# Fitting a nanobody to a Bacteroidota RING-type domain

A phenylalanine sits on a helix of the target, a RING-type domain-containing protein from Bacteroidota, at a site it shares with acidic side chains and hydrophobic strand residues.

Target sequence: MSQKFVECGQHGKQEMALICTHLAHSVSGDTPLGFHEHDEGDMGRPDAWCDQCNMVLDKAETEDELDEWFTSCDHKIVCVNCWDEVKIQNINTSDE

Starting nanobody (VHH): EVQLVESGGGLVQAGGSLRLSCVASGITHVMSFMAWYRQPPGNERDWVATILNDQIFYADSVKGRFTVSRDNAKNTLYLQMNSLEPEDTATYYCWDYIRNIWGQGTLVTVSS

Co-folded model of the target and the binder:
């Protein structure tokens, strides 16, 4: 089976991963946006999105609403190493 | 119900060009996350290209020779194939990532 690759400026040739636009534009040092993931994609990492995108997803019930959700997130393909960095930056460390 | 229909396949000589189309039939929708795959005779499906919004990616074997484009007004995804080689012979499929829907495929045969 062929894998899908992206040429990342920071990490070279890597497998693809998918994140929402808010995560893709997140900056280290800013308030974390939350990090939700779904392990049914065929990408190098689970598809991932922020808390804001997740609130919209929680209300979607039909396939048309899920399609609209996906479009509204304006997802970006990044490399798997960028995905890992974004996760670290945006995981909420709530309580404890 | 949404269906994908590929067309534009055929027999072409090496060095030639072909343009494939993938039309979404049924309700109108945005083809925001689509891919082209190909299946050579007797082999598994291989990734060819992916388009997500404005991002476009190609397999190394087709980079520089194939171009993906999309016409949302016509609900059509295109694959422009140039400098075709016998190794490009395959059934070409479009795939909608969001809906996990495949087209029926269109056969491309490249002869020397």
């Amino acid at each position: 089976m062929s894998q899908k690759f992206v040429e990342c400026g920071q990490h070279g040739k890597q497998e693809m991963a998918l994140i929402c636009t808010h995560l893709a534009h997140s900056v280290s040092g800013d308030t974390p946006l939350g990090f939700h993931e779904h392990d049914e994609g065929d990408m190098g990492r689970p598809d991932a999105w922020c808390d804001q995108c997740n609130m919209v997803l929680d209300k979607a019930e039909t396939e048309d609403e899920l399609d609209e959700w996906f479009t509204s997130c304006d997802h970006k393909i990044v490399c798997v190493n960028c995905w890992d960095e974004v996760k670290i930056q945006n995981i909420n460390t709530s309580d404890e | 119900e949404v269906q994908l229909v590929e067309s534009g396949g055929g027999l072409v000589q090496a060095g030639g060009s072909l343009r494939l189309s993938c039309v979404a039939s049924g309700i109108t929708h945005v083809m925001s996350f689509m891919a082209w795959y190909r299946q050579p005779p007797g082999n598994e499906r291989d990734w060819v290209a992916t388009i997500l919004n404005d991002q476009i990616f190609y397999a190394d074997s087709v980079k520089g020779r194939f171009t993906v484009s999309r016409d949302n007004a016509k609900n059509t995804l295109y694959l422009q194939m140039n400098s075709l080689e016998p190794e490009d012979t395959a059934t070409y499929y479009c795939w909608d990532y969001i809906r996990n829907i495949w087209g029926q495929g269109t056969l491309v045969t490249v002869s020397s």

All structures and binding effects here are computed, and none has been tested by experiment. Numbering runs sequentially along each chain rather than by an antibody scheme. Every swap is made in the binder, on the best design so far.

## CDR3 and the target helix

Q: Binder R99 forms a salt bridge with target D67. What does R99->Y do?

A: Predicted binding is greatly reduced. Y99 hydrogen-bonds to D67, and binder H29 also reaches it, but these contacts apparently cannot replace a charge pair.

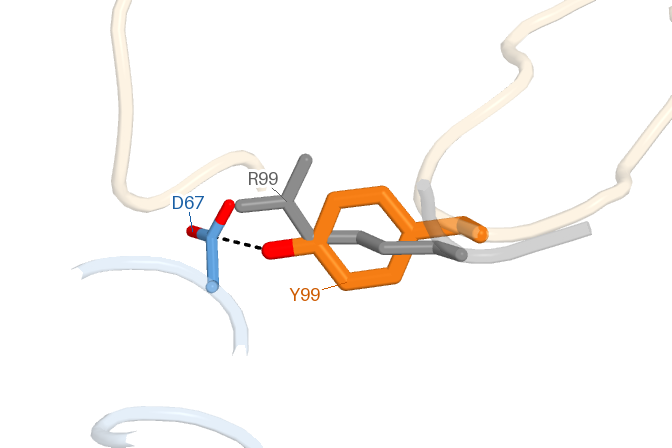
R99->Y beside target D67, with the old side chain gray, the new one orange and the target blue. Throughout, dashed lines are the polar contacts of just the one model drawn; the discussion ignores those that don't recur across predictions.

Q: Next door, binder I98 rests against the helix phenylalanine, target F70. How does I98->Y fare?

A: Predicted binding is essentially unchanged, so I98 stays. Tyrosine keeps F70, touches target T71 and hydrogen-bonds to target H75. Extra contacts need not bring a net benefit.

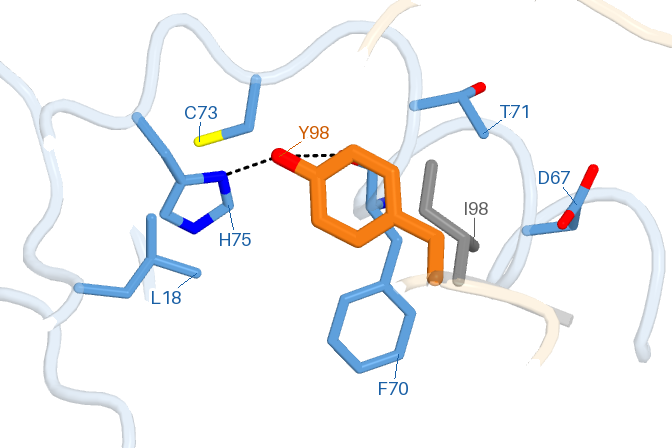
I98->Y with target F70, T71 and H75.

## CDR2 and the hydrophobic strands

Q: Binder F33 touches target L18, M43, F70 and I77; binder L52 touches F70, H75, K76 and I77; binder F57 covers V6, M16 and I77. What follows from F33->W/L52->F/F57->S?

A: A large predicted loss follows. The complex cannot be modeled reliably, so contacts offer no explanation and no single swap can be blamed.

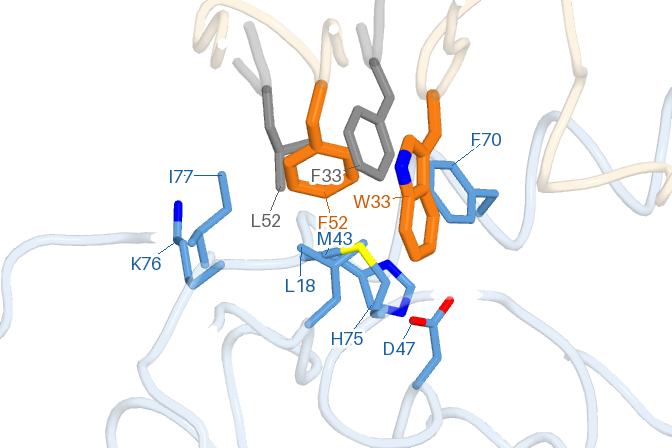
L52->F and F33->W among target L18, M43, F70 and I77.

Q: Binder N53 hydrogen-bonds to target D74. What happens with N53->T?

A: The calculation strongly disfavors it. Threonine keeps the bond, but binder F33, L52 and Q55 lose packing against target L18, H75 and I77, respectively. Binder D54 also approaches target D74, so a shifted loop and charge repulsion may be responsible.

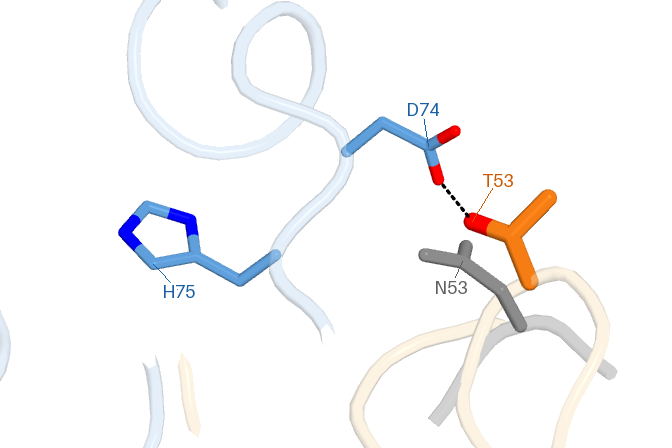
N53->T with target D74 and H75.

Q: Binder L52 lies against target F70, H75, K76 and I77. How does L52->M compare?

A: It is far inferior by the score. Methionine retains only I77, suggesting that this spot needs leucine's particular shape as well as its hydrophobicity.

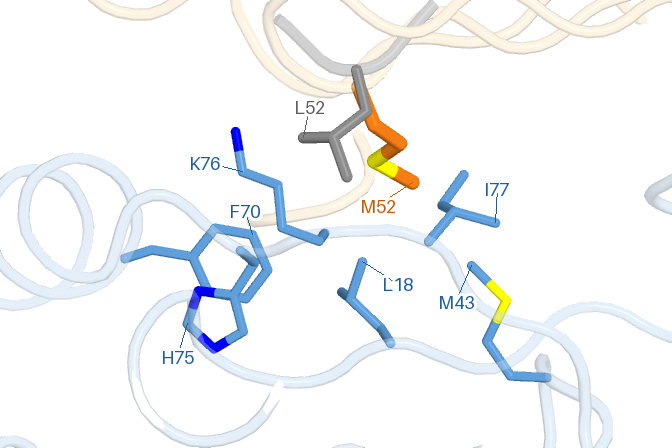
L52->M with target F70, H75, K76 and I77.

Q: Back at binder N53, the partner of target D74, what does N53->Y do?

A: Predicted binding is reduced. Tyrosine leans on target D74 and H75 and hydrogen-bonds to the F70 backbone instead. Since threonine keeps the D74 bond and fares worse still, asparagine's overall fit probably matters more than that bond alone.

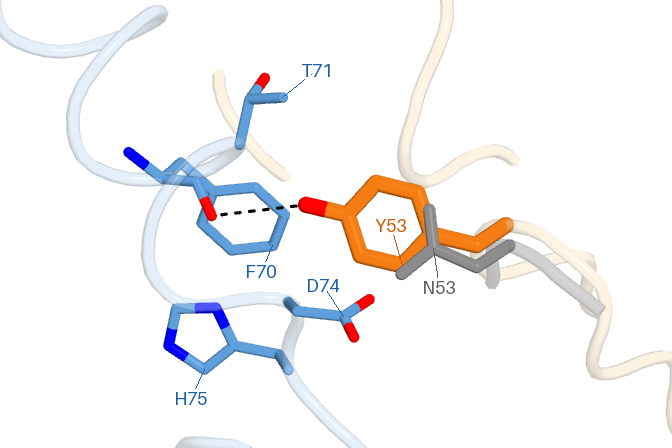
N53->Y with target F70, D74 and H75.

## Across the helix and strands

Q: Binder V30 has no steady contact, F57 covers target V6, M16 and I77, and binder I98 touches target F70. What comes of V30->Y/F57->L/I98->R?

A: Predicted binding is improved, and this becomes the best design so far. R98 keeps F70 and forms salt bridges with target E63 and D67, L57 covers the same patch as before, and Y30 grazes target T71. Binder T28, H29 and R45 gain contacts with target D64, E68 and S2, respectively. Charge pairing along the acidic helix is a plausible cause, although the swaps are not tested separately.

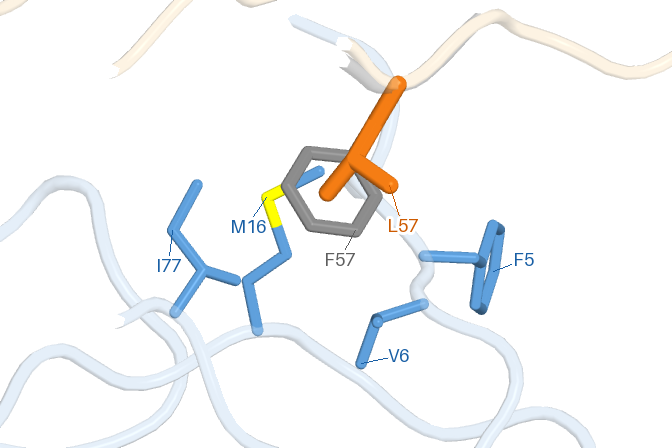
F57->L with target F5, V6, M16 and I77.

Q: Binder T28 hydrogen-bonds to target D64, and binder R98 pairs with E63 and D67. Binder Y97 hydrogen-bonds to target D47 amid L18, E40, M43 and F70. What about T28->A/Y97->F/R98->K?

A: The predicted loss is large, and no dependable binding geometry emerges. Removing hydrogen-bonding hydroxyls and shortening the cation could each contribute, but their shares are unknown.

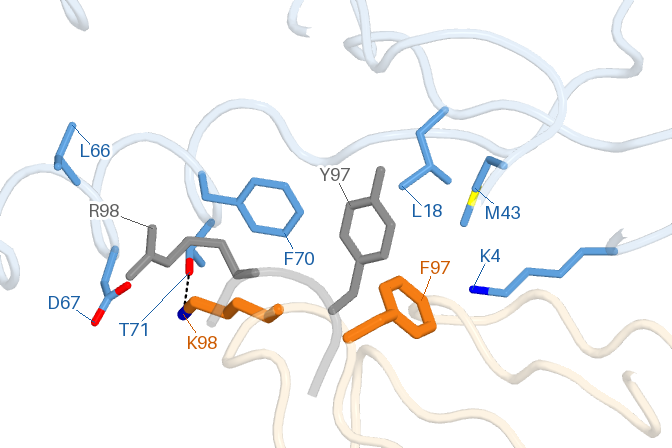
Y97->F and R98->K with target L18, M43, D67 and F70.

Q: Binder L57 sits on target V6, M16 and I77. How does L57->Y fare?

A: This design is inferior by the score. Tyrosine keeps only I77, and binder R45 loses its backbone hydrogen bond to target S2. Phenylalanine covers the whole patch in the starting design, so the hydroxyl may be more of a problem than the ring.

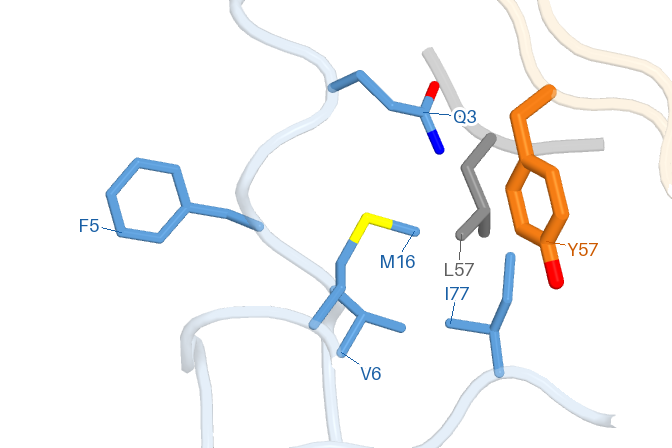
L57->Y with target V6, M16 and I77.

Q: Binder F33 now contacts target L18, M43 and F70. What does F33->L do?

A: It brings a predicted gain and is carried forward. Leucine touches only L18, while neighboring binder S32 comes against target F70. A smaller side chain may let CDR1 settle more comfortably, though the contacts alone do not explain the gain.

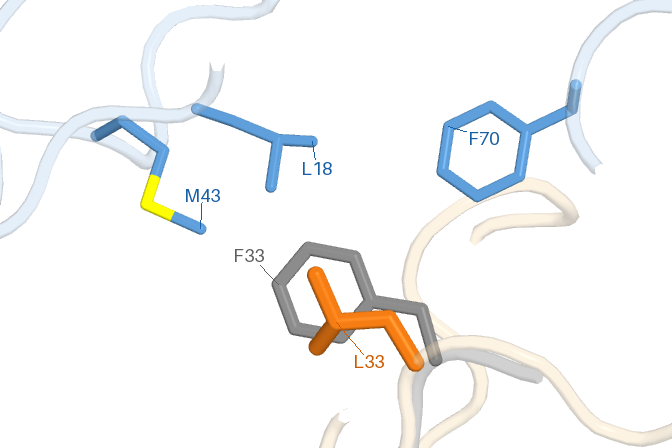
F33->L with target L18, M43 and F70.

Q: Binder L52 touches target H75, K76 and I77; binder L57 touches V6, M16 and I77; binder Y97 meets L18, M43, D47 and F70. What is the effect of L52->I/L57->W/Y97->S?

A: Predicted binding is sharply reduced, and the binder has no trustworthy placement. Crowding at 57 or a gap at 97 is conceivable, but neither is isolated.

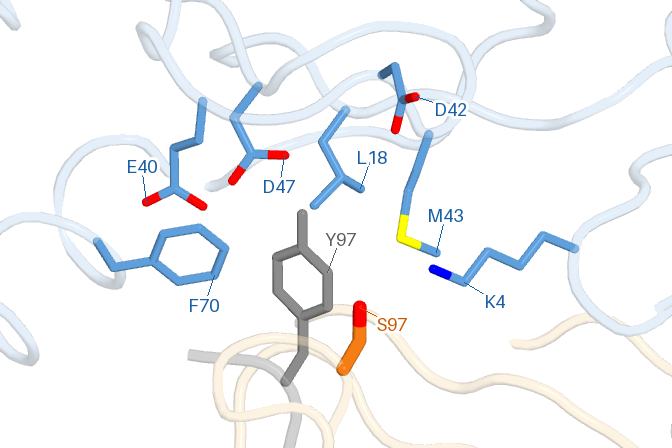
Y97->S with target L18, M43, D47 and F70.

Q: Binder Y30 touches target T71, binder L33 touches L18, and binder R98 pairs with E63 and D67. How does Y30->L/L33->F/R98->Y compare?

A: The calculation disfavors it. L30 only brushes T71, F33 contacts target L18 and M43, and Y98 meets target F70 and H75 without any salt bridge. The lost charge and the return of phenylalanine probably both contribute.

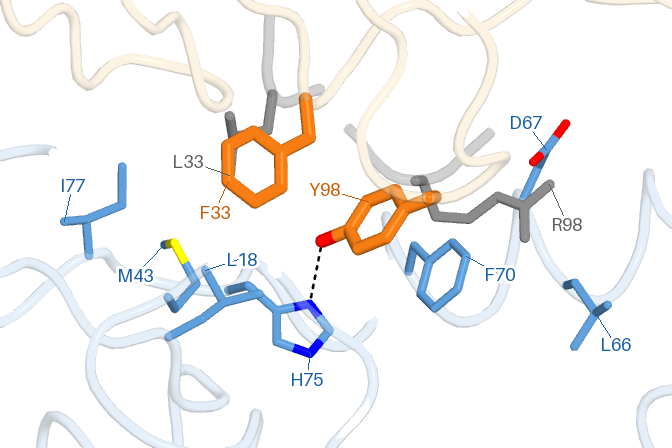
R98->Y and L33->F with target L18, M43, D67, F70 and H75.

Q: Binder L52 and L57 flank target I77, while binder R98 engages target E63, D67 and F70. What results from L52->I/L57->A/R98->G?

A: The result is a large predicted loss. I52 contacts target L18, H75 and I77, but A57 hardly reaches target F5 and M16, and G98 only skims F70. Stripping side chains from both the hydrophobic patch and the acidic helix is the likely cost.

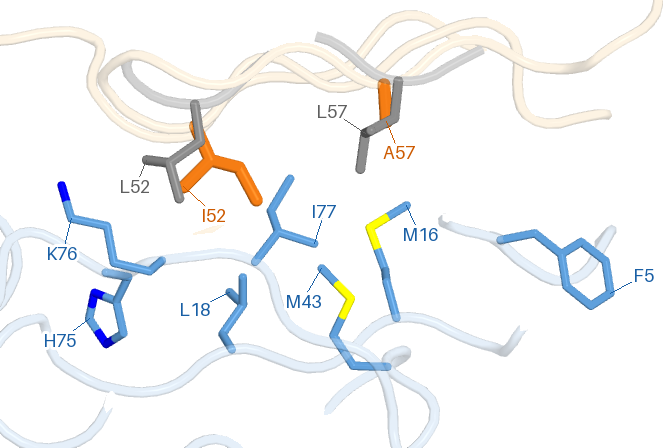
L52->I and L57->A with target M16, L18, H75 and I77.

Q: Binder Y30 rests on target T71. What does Y30->H change?

A: By the score, very little, and Y30 stays. Histidine makes only glancing contact with T71, which suggests this contact contributes little.

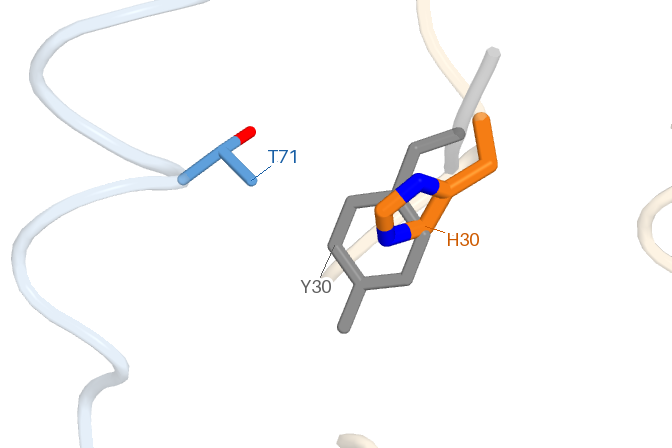
Y30->H beside target T71.

## CDR3 and the loop around target M43

Q: Binder Y97 lies against target L18, M43 and F70 and hydrogen-bonds to D47. How does Y97->R fare?

A: Predicted binding is improved, making this the best design so far. Arginine forms salt bridges with target D42 and D47 and lies along E40 and M43. Binder L33 shifts from target L18 to F70, and binder H29 meets target D67 and E68. A long cation seems to suit this acidic region, providing both packing and charge pairing.

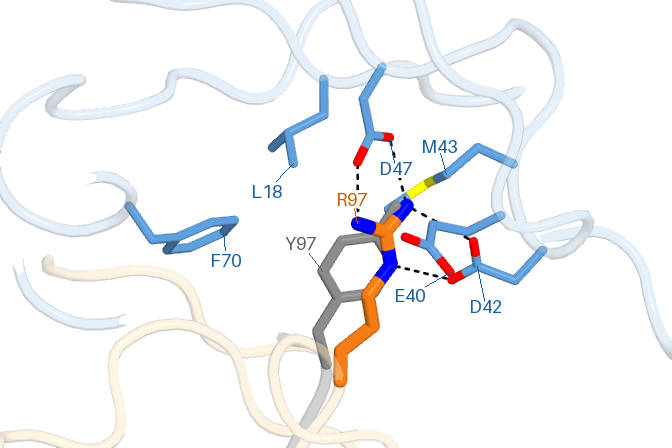
Y97->R with target E40, D42, M43 and D47.

Q: Binder R97 now pairs with target D42 and D47. What happens with R97->T?

A: It is far inferior by the score. Threonine scarcely reaches D42 and the salt bridges vanish, supporting the idea that reach and charge matter here.

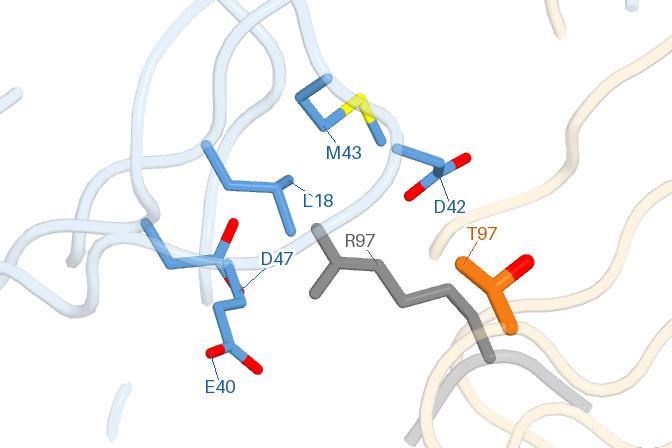
R97->T with target E40, D42, M43 and D47.

Q: Binder S32 touches target F70, binder L52 touches H75, K76 and I77, and binder R97 pairs with D42 and D47. What comes of S32->N/L52->S/R97->E?

A: The calculation strongly disfavors it. N32 keeps F70 and hydrogen-bonds to target T71, but S52 is left grazing I77, and E97 puts a negative charge near D42. Repulsion and lost packing probably combine.

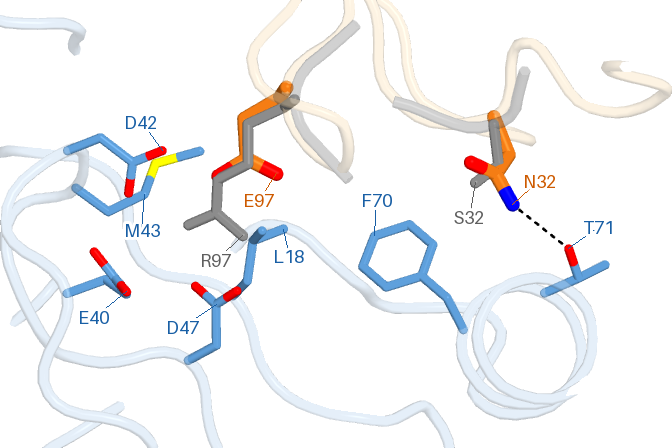
R97->E and S32->N with target D42, D47, F70 and T71.

## The whole interface

The best design overall carries V30->Y/F33->L/F57->L/Y97->R/I98->R. It is far superior to the start by the score, and its interface is modeled with confidence.

Final sequence: EVQLVESGGGLVQAGGSLRLSCVASGITHYMSLMAWYRQPPGNERDWVATILNDQILYADSVKGRFTVSRDNAKNTLYLQMNSLEPEDTATYYCWDRRRNIWGQGTLVTVSS

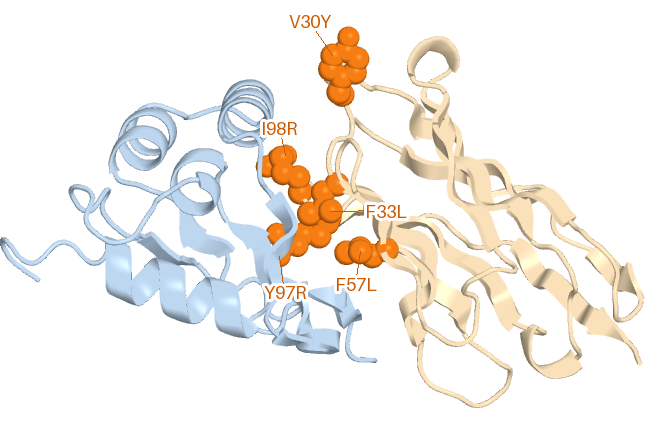
The final complex, with the target pale blue, the binder pale orange and side chains that differ from the start as orange spheres.

The predictions favor a positively charged CDR3 facing the target's acids: binder R97 for D42 and D47, binder R98 for E63 and D67, and binder R99 for D67. Single swaps support arginine at 97 and 99, whereas the case for 98 rests on combined swaps.

On the hydrophobic surface they favor leucines: binder L33 against target F70, binder L52 against H75, K76 and I77, and binder L57 over V6, M16 and I77. Asparagine is preferred at binder 53, although it has no steady contact in the final model, and position 30 accepts tyrosine or histidine. Binder W47, Q55, D60 and W95 also contact the target, but are never varied.

The calculations argue against short or acidic side chains at binder 97, giving up the charge at 99, replacing L52, and placing tyrosine at 57.